The target was a SAM-dependent methyltransferase from Alphaproteobacteria.

Target sequence: MTRESHLVGRHIFGADAAGYASARPHYPEALYAALAGALIPGADVFEIGPGTGQASRRLLAADVGSLTLVEPDPVLAGELAGLAGNVRVVNAPLEDAGLAAGAFDLGVAATSFHWVDASRGLPMVHNLLRPGGVWAMWWTVLHDPEEDLFSRAVLPLLKDAALPPSLRGPEQRHYSLWTGDRLAELRAAGFAHAQHQMHDMTVRMTAAEMRALYGTFSMVRRMEPKLRARVLDGIEAVGEQGFGGIIARRFRIPLFIARKARGAA

Starting minibinder sequence: SDEEKEFMILFALALAEGVIAMQKLNPEYIEKDEEGALKFLADYLKKKGYSDEEIEEAKKIFEEKVKELKEEMKQ

Backbone model:
């Protein structure tokens, strides 16, 4: 079962993967250090929604035993097939991926799990893990008007944008910032130990880089081309004229880590 | 068109928010930032084919929003 906004967002994203990869900041090393107990040489790892493969490449750099990538977008899946190493790409949504139960030490989702129905998807990823296996999911919060002055300033330009699943929560704050809800979902899926960490990074971006970043947002990419161009012009103008052309962006990165019980179950 | 007029309004509001956000971070640039942003707003809208009347409305929206935000800063 695929909701229209879920499917459309993924296809739009895949059609401009090169632009996406060049415009998005990388995940900080501190985040991967938080996974060091499970992200080890020889581990059998899966990743849900790898997109352009930013996290995938870092996972492979840890000398994992295998990496299985579940990517529903056929364009992105095709590009991921070019990754070197013991990589298997499954071009399907999680629900249809057919992965073997209990086969994995670590599962991850980087800026992707909001596209999945958590009440169905989290039990599925739990089932894929070996006893003692680890699930980790995180997001870079790229737009947060409550905490970030640039996000607040450009908010009027985004007034009529169709909200992605990540922003459809209460008060239109990013889905991953609702920590209690995310932890409760993990516990309901059977995970024994669910925890949350907040990572941060500050990136200095030019007004042109901010324009490019917002151009990667699904809600902007879905806009009619004329409106999209004008909105992006406005975003660049805010960066240039309001913020002096170079913007220090603080990006928050909520990380959720959960363990499957080591017992008989 | 109604879509073009709506964009004009939203653009003026976003620029005002940006100018005031920068003033919170660096008060030394208050006067230059406002005048520069206002000129940019007018020039941009002119290049996009907005009428002089629409451009004056956008400038008024920008100026009123800046005033409003400055009053909020005093609170």

All structures and binding effects described here came from computational prediction, and none was measured.

## Step 1: Position 14

The first replacement changed alanine 14 to tyrosine in the binder's first helix, where the alanine had rested against the target's Leu157. The modelled interaction got much weaker, and the starting design remained the parent, the best design so far and the basis for the next step. The variant could not be placed on the target with confidence. A phenol ring probably needed far more room than the methyl group had occupied.

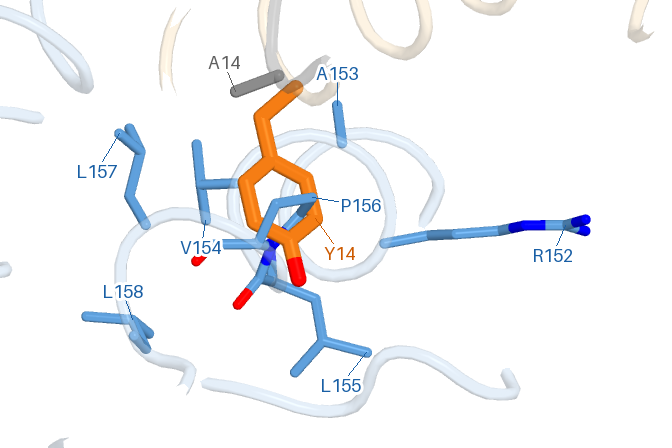
Binder alanine 14 to tyrosine, laid onto the parent's pose, with the old side chain in gray, the new one in orange and target residues, including Ala153, Pro156 and Leu157, in blue. The close-ups each come from a single predicted structure, whose polar contacts are dashed; only those that persist from model to model count as bonds in the text.

## Step 2: Position 14

The same contact with the target's Leu157 was involved in changing the binder's alanine 14 to valine. Predicted binding was weaker, and the alanine stayed. Again no reliable binding arrangement emerged. Valine is only modestly larger, but it branches close to the backbone and suits helices less well, so even this much bulk may have been hard to accommodate.

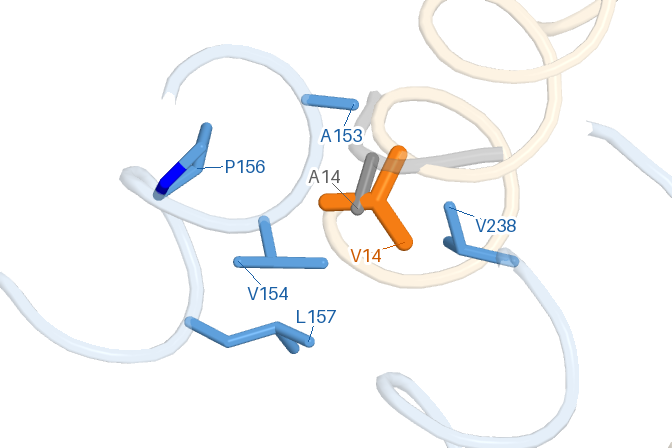
Binder alanine 14 to valine, with target Ala153, Pro156, Leu157 and Val238.

## Step 3: Position 48

In the binder's second helix, this step changed lysine 48 to histidine. The lysine had formed a salt bridge with the target's Asp233. The modelled interface improved, and the variant became the parent. Histidine, which is shorter and mostly uncharged at neutral pH, only grazed Asp233. The contacts did not explain the gain, although it suggested that the salt bridge was dispensable.

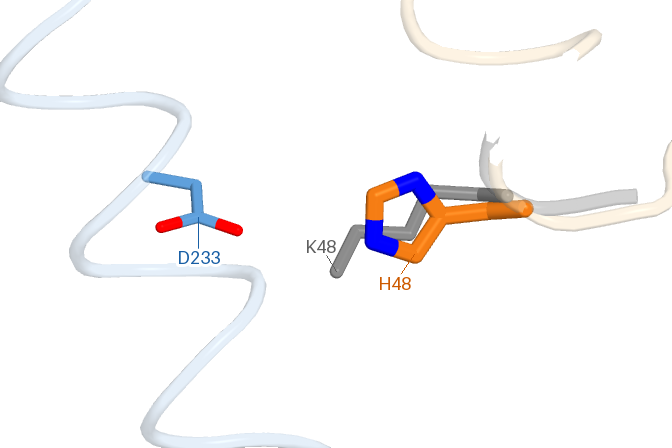
Binder lysine 48 to histidine, with target Asp233.

## Step 4: Position 44

One helical turn away, the replacement was tyrosine 44 to histidine. The binder's tyrosine had both lain against the target's Asp233 and hydrogen-bonded to it. The predicted effect was strongly negative, so the parent was kept. The complex was too uncertain for new contacts to be assigned. Histidine can form hydrogen bonds, but its smaller ring probably could reproduce neither the reach of the hydroxyl nor the packing of the tyrosine.

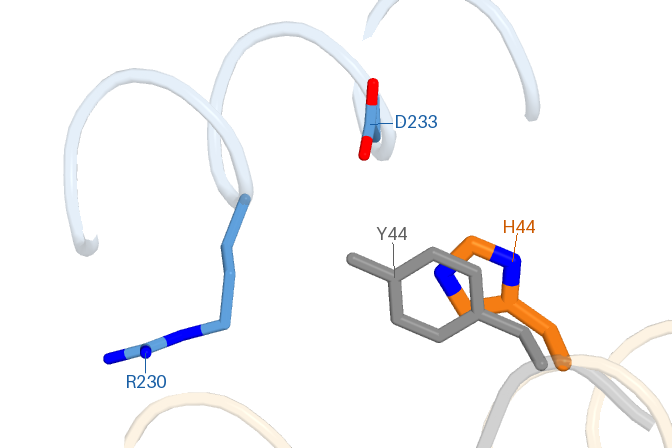
Binder tyrosine 44 to histidine, with target Arg230 and Asp233.

## Step 5: Position 14

This step changed the binder's alanine 14 to phenylalanine, at the methyl group that met the target's Leu157. The calculation heavily disfavored it, and it was dropped. As with tyrosine and valine, the binder had no dependable placement. Since a purely nonpolar ring also fared badly, size seemed the likely problem: every larger residue tried here lost ground, the aromatic ones most.

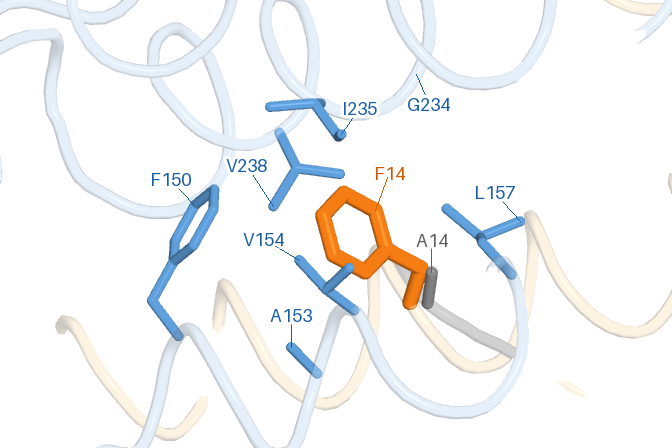
Binder alanine 14 to phenylalanine, with target residues including Phe150, Val154, Leu157, Ile235 and Val238.

## Step 6: Position 19

Further along the binder's first helix came valine 19 to alanine. The valine had made only marginal contact with the target's Gln241 and Gly242. Predicted binding was stronger, and Ala19 joined His48 in the new parent. The alanine just brushed Gly242, so no added contact accounted for the result. Its greater preference for helices, or its smaller size at the edge of the interface, may have helped the binder settle.

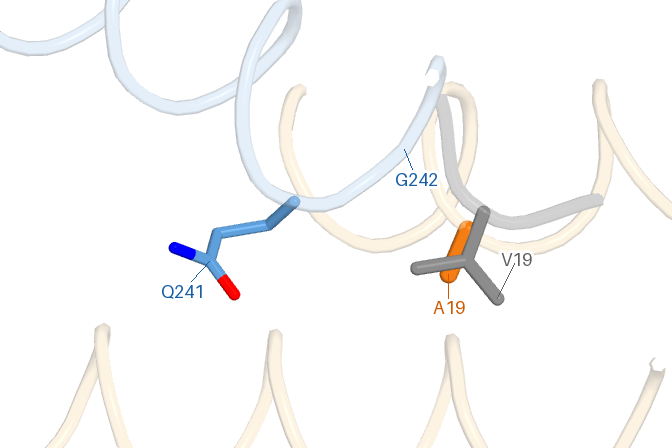
Binder valine 19 to alanine, with target Gln241 and Gly242.

## Step 7: Position 37

The next replacement was alanine 37 to leucine in the binder's second helix, where the alanine had scarcely reached the target's Gln241. The modelled interface deteriorated sharply, leaving the parent in place. Leucine did pack against Gln241, but the binder's Leu15 lost contact with the target's Ala237, and the binder's Tyr44 lost both its hydrogen bond and its packing with the target's Asp233. The longer side chain apparently gained a local contact by shifting the binder away from more useful ones.

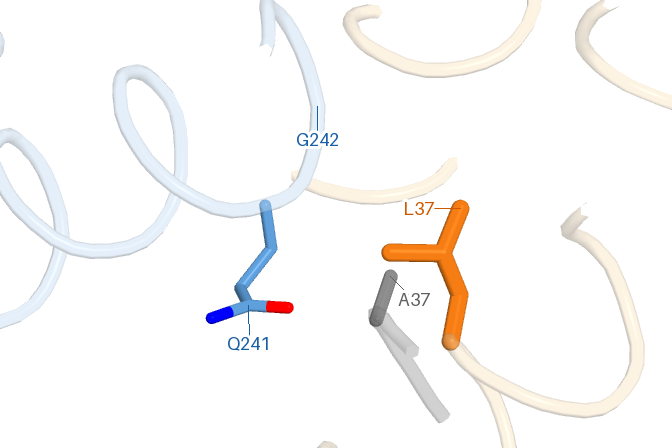
Binder alanine 37 to leucine, with target Gln241 and Gly242.

## Step 8: Position 10

In the binder's first helix, this step changed leucine 10 to asparagine. The leucine had leaned on the target's Pro156 and Lys159. The modelled interaction got much stronger, and this variant took over as the parent. Asparagine hydrogen-bonded to the backbone of Pro156 and packed against Pro156 and Leu157. Its amide could donate to an exposed backbone carbonyl, which leucine could not do, and this probably fixed the helix more precisely while preserving close packing.

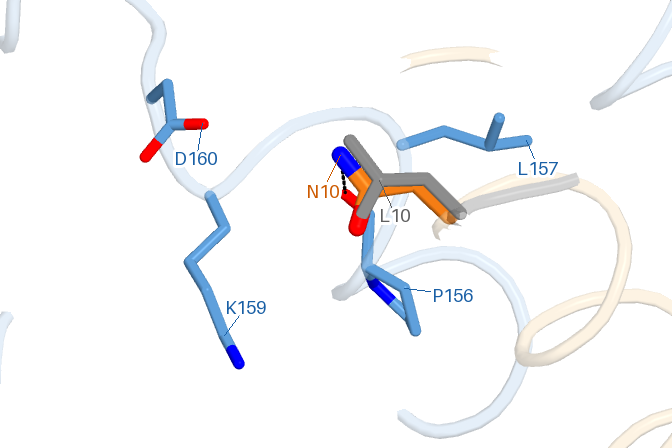
Binder leucine 10 to asparagine, with target Pro156, Leu157, Lys159 and Asp160.

## Step 9: Position 44

Changing the binder's tyrosine 44 to phenylalanine removed the hydroxyl from a residue that had hydrogen-bonded to the target's Asp233 and packed against it. The predicted effect was negative, and tyrosine was retained. The ring still lay against Asp233, but the hydrogen bond was gone. Elsewhere, the binder's Leu15 parted from the target's Ala237, while the binder's Glu72 gained a salt bridge with the target's Arg152. Together with the larger loss for histidine, this suggested that the six-membered ring and its hydroxyl both contributed.

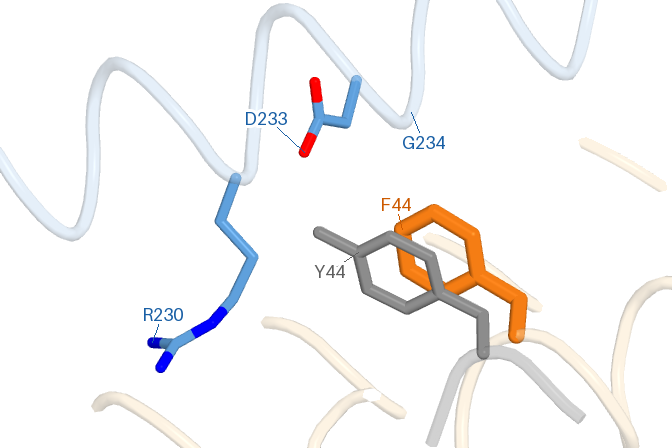
Binder tyrosine 44 to phenylalanine, with target Arg230, Asp233 and Gly234.

## Step 10: Position 3

Near the start of the binder's first helix, the replacement was glutamate 3 to serine. The glutamate had had no lasting contact with the target. Predicted binding was essentially unchanged, and the parent stood. Serine made no stable contact either, which probably explained why the loss of charge mattered so little.

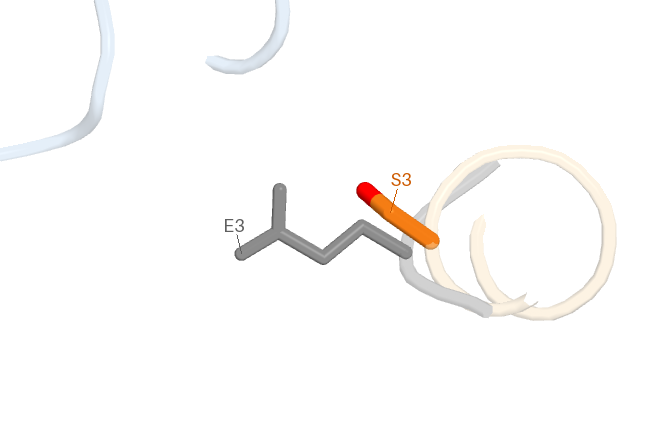
Binder glutamate 3 to serine, with no target residue near enough to be drawn.

## Step 11: Position 37

The replacement of alanine 37 to leucine recurred, now in a parent carrying Asn10. The binder's alanine still lay only just within reach of the target's Gln241. The calculation disfavored the change, and it was not carried forward. Leucine again packed against Gln241, and this time the binder's Leu15 lost its own contact with that residue. A salt bridge between the binder's Glu72 and the target's Arg152 appeared but evidently did not compensate. In both parents, bulk here seemed to disturb neighboring contacts.

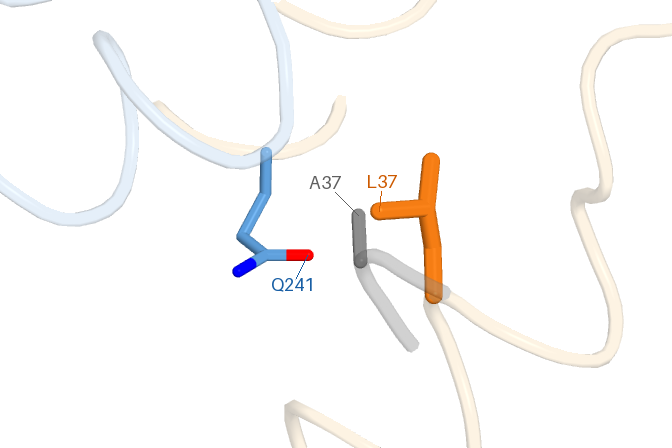
Binder alanine 37 to leucine in the Asn10 parent, with target Gln241.

## Step 12: Position 18

This step changed glycine 18 to alanine in the binder's first helix. The glycine had lightly touched the target's Ala153, Val238, Gly242 and Phe243. The modelled interaction held about level, so the parent kept its glycine. The new methyl group packed against Gly242 and Phe243, and the binder's Phe11 and Tyr44 gained contacts with the target's Val238 and Ala237, respectively. However, the binder's Leu15 came away from Ala237 and Gln241, and Tyr44 lost its hydrogen bond to the target's Asp233. These gains and losses may have cancelled.

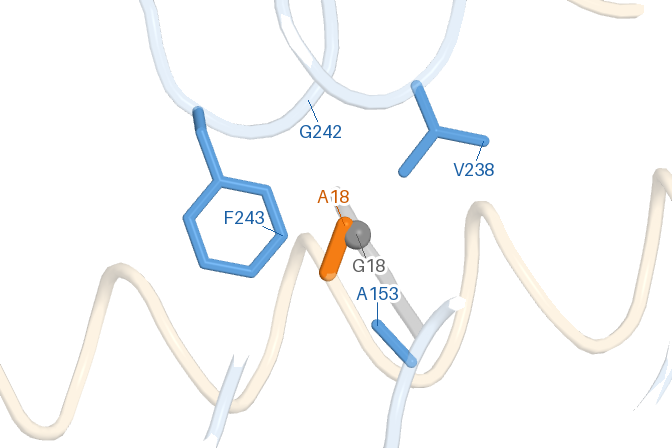
Binder glycine 18 to alanine, with target Ala153, Val238, Gly242 and Phe243.

## Step 13: Position 13

Also in the binder's first helix came leucine 13 to valine, at a side chain that had rested on the target's Pro156. The predicted effect was neutral, and the replacement was not adopted. Valine kept the contact, suggesting that either nonpolar side chain could cover this part of the proline ring.

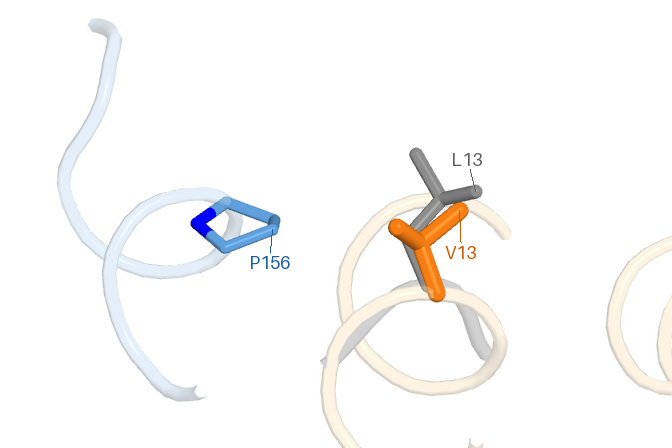
Binder leucine 13 to valine, with target Pro156.

## Step 14: Position 5

Changing lysine 5 to glutamate reversed a charge early in the binder's first helix, where the lysine had not consistently touched the target. The modelled interface neither improved nor deteriorated appreciably, and the parent was retained. The glutamate likewise found no steady partner, so the position probably lay outside the binding surface. The binder's Glu3 came near the target's similarly charged Glu224, with no evident net cost.

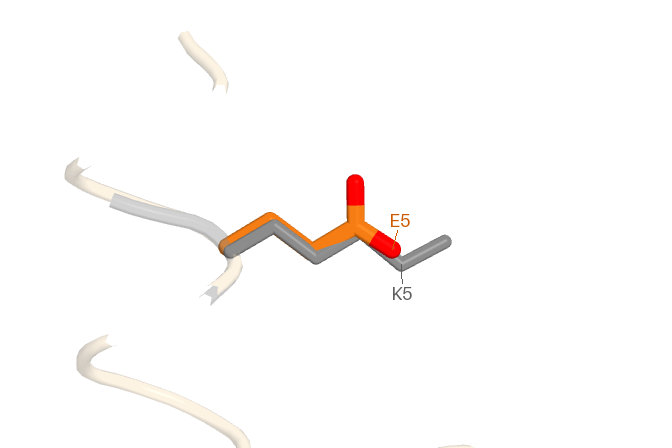
Binder lysine 5 to glutamate, with no target residue close enough to be shown.

## Step 15: Position 4

The neighboring replacement was glutamate 4 to methionine. In the parent, this binder glutamate had formed salt bridges with the target's Lys226 and Arg230. Predicted binding stayed about the same, and the glutamate was kept. Methionine packed against the target's Leu227 and Arg230 instead. Nonpolar contact with the leucine and the arginine's long side chain may have made up for the lost charge pairing.

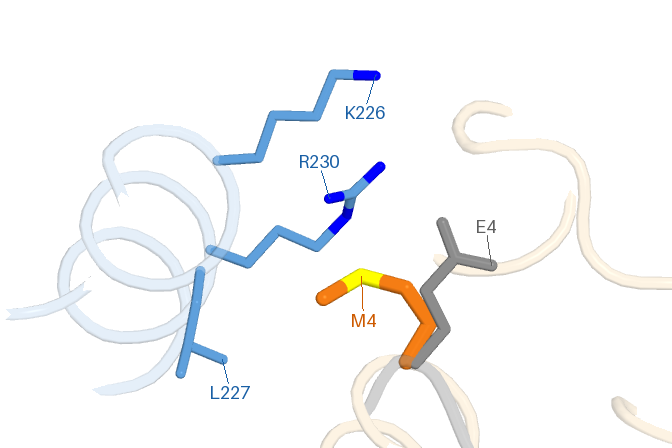
Binder glutamate 4 to methionine, with target Lys226, Leu227 and Arg230.

## The resulting design

The best design came from step 8 and carried three replacements: lysine 48 to histidine, valine 19 to alanine and leucine 10 to asparagine. Its predicted binding was much stronger than that of the starting design, and its interface was modelled with confidence.

Final sequence: SDEEKEFMINFALALAEGAIAMQKLNPEYIEKDEEGALKFLADYLKKHGYSDEEIEEAKKIFEEKVKELKEEMKQ

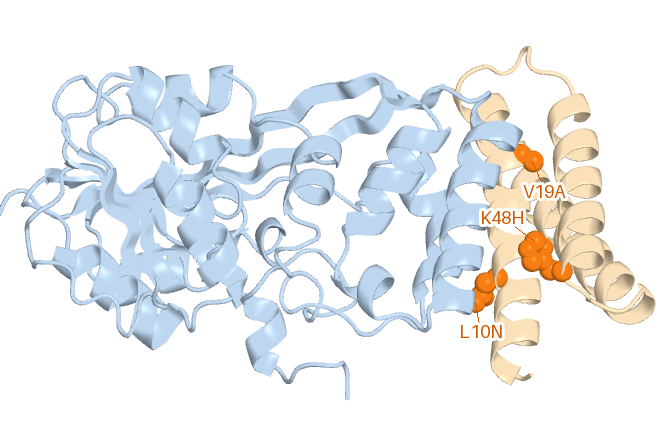
The whole final complex, with the target in pale blue, the binder in pale orange and the side chains that differ from the start as orange spheres.

## What the predictions favored

The final model set a largely nonpolar face of the binder against the target's helices. The binder's Phe7 covered the target's Leu157, Leu227, Arg230 and Val231, while its Phe11, Leu15 and Phe40 covered the target stretch from Gly234 to Gln241. Further along, the binder's Ala21 and Met22 met the target's Phe243, and its Leu25 met the target's Leu149. These binder positions were never varied, so their individual importance remained untested.

The predictions favored two polar anchors on the binder: asparagine at position 10, bonding to the backbone of the target's Pro156, and tyrosine at 44, offering both ring and hydroxyl to the target's Asp233. Histidine was preferred to lysine at 48 and lay against the target's Arg230 in the final model. Alanine was favored at 14, against the target's Pro156 and Leu157, and at 19 and 37, near its Gln241 and Gly242. Binder positions 3, 4, 5, 13 and 18 tolerated the replacements tried without a clear gain. The changes to avoid, according to the calculation, were extra bulk at 14 or 37 and the loss of tyrosine at 44.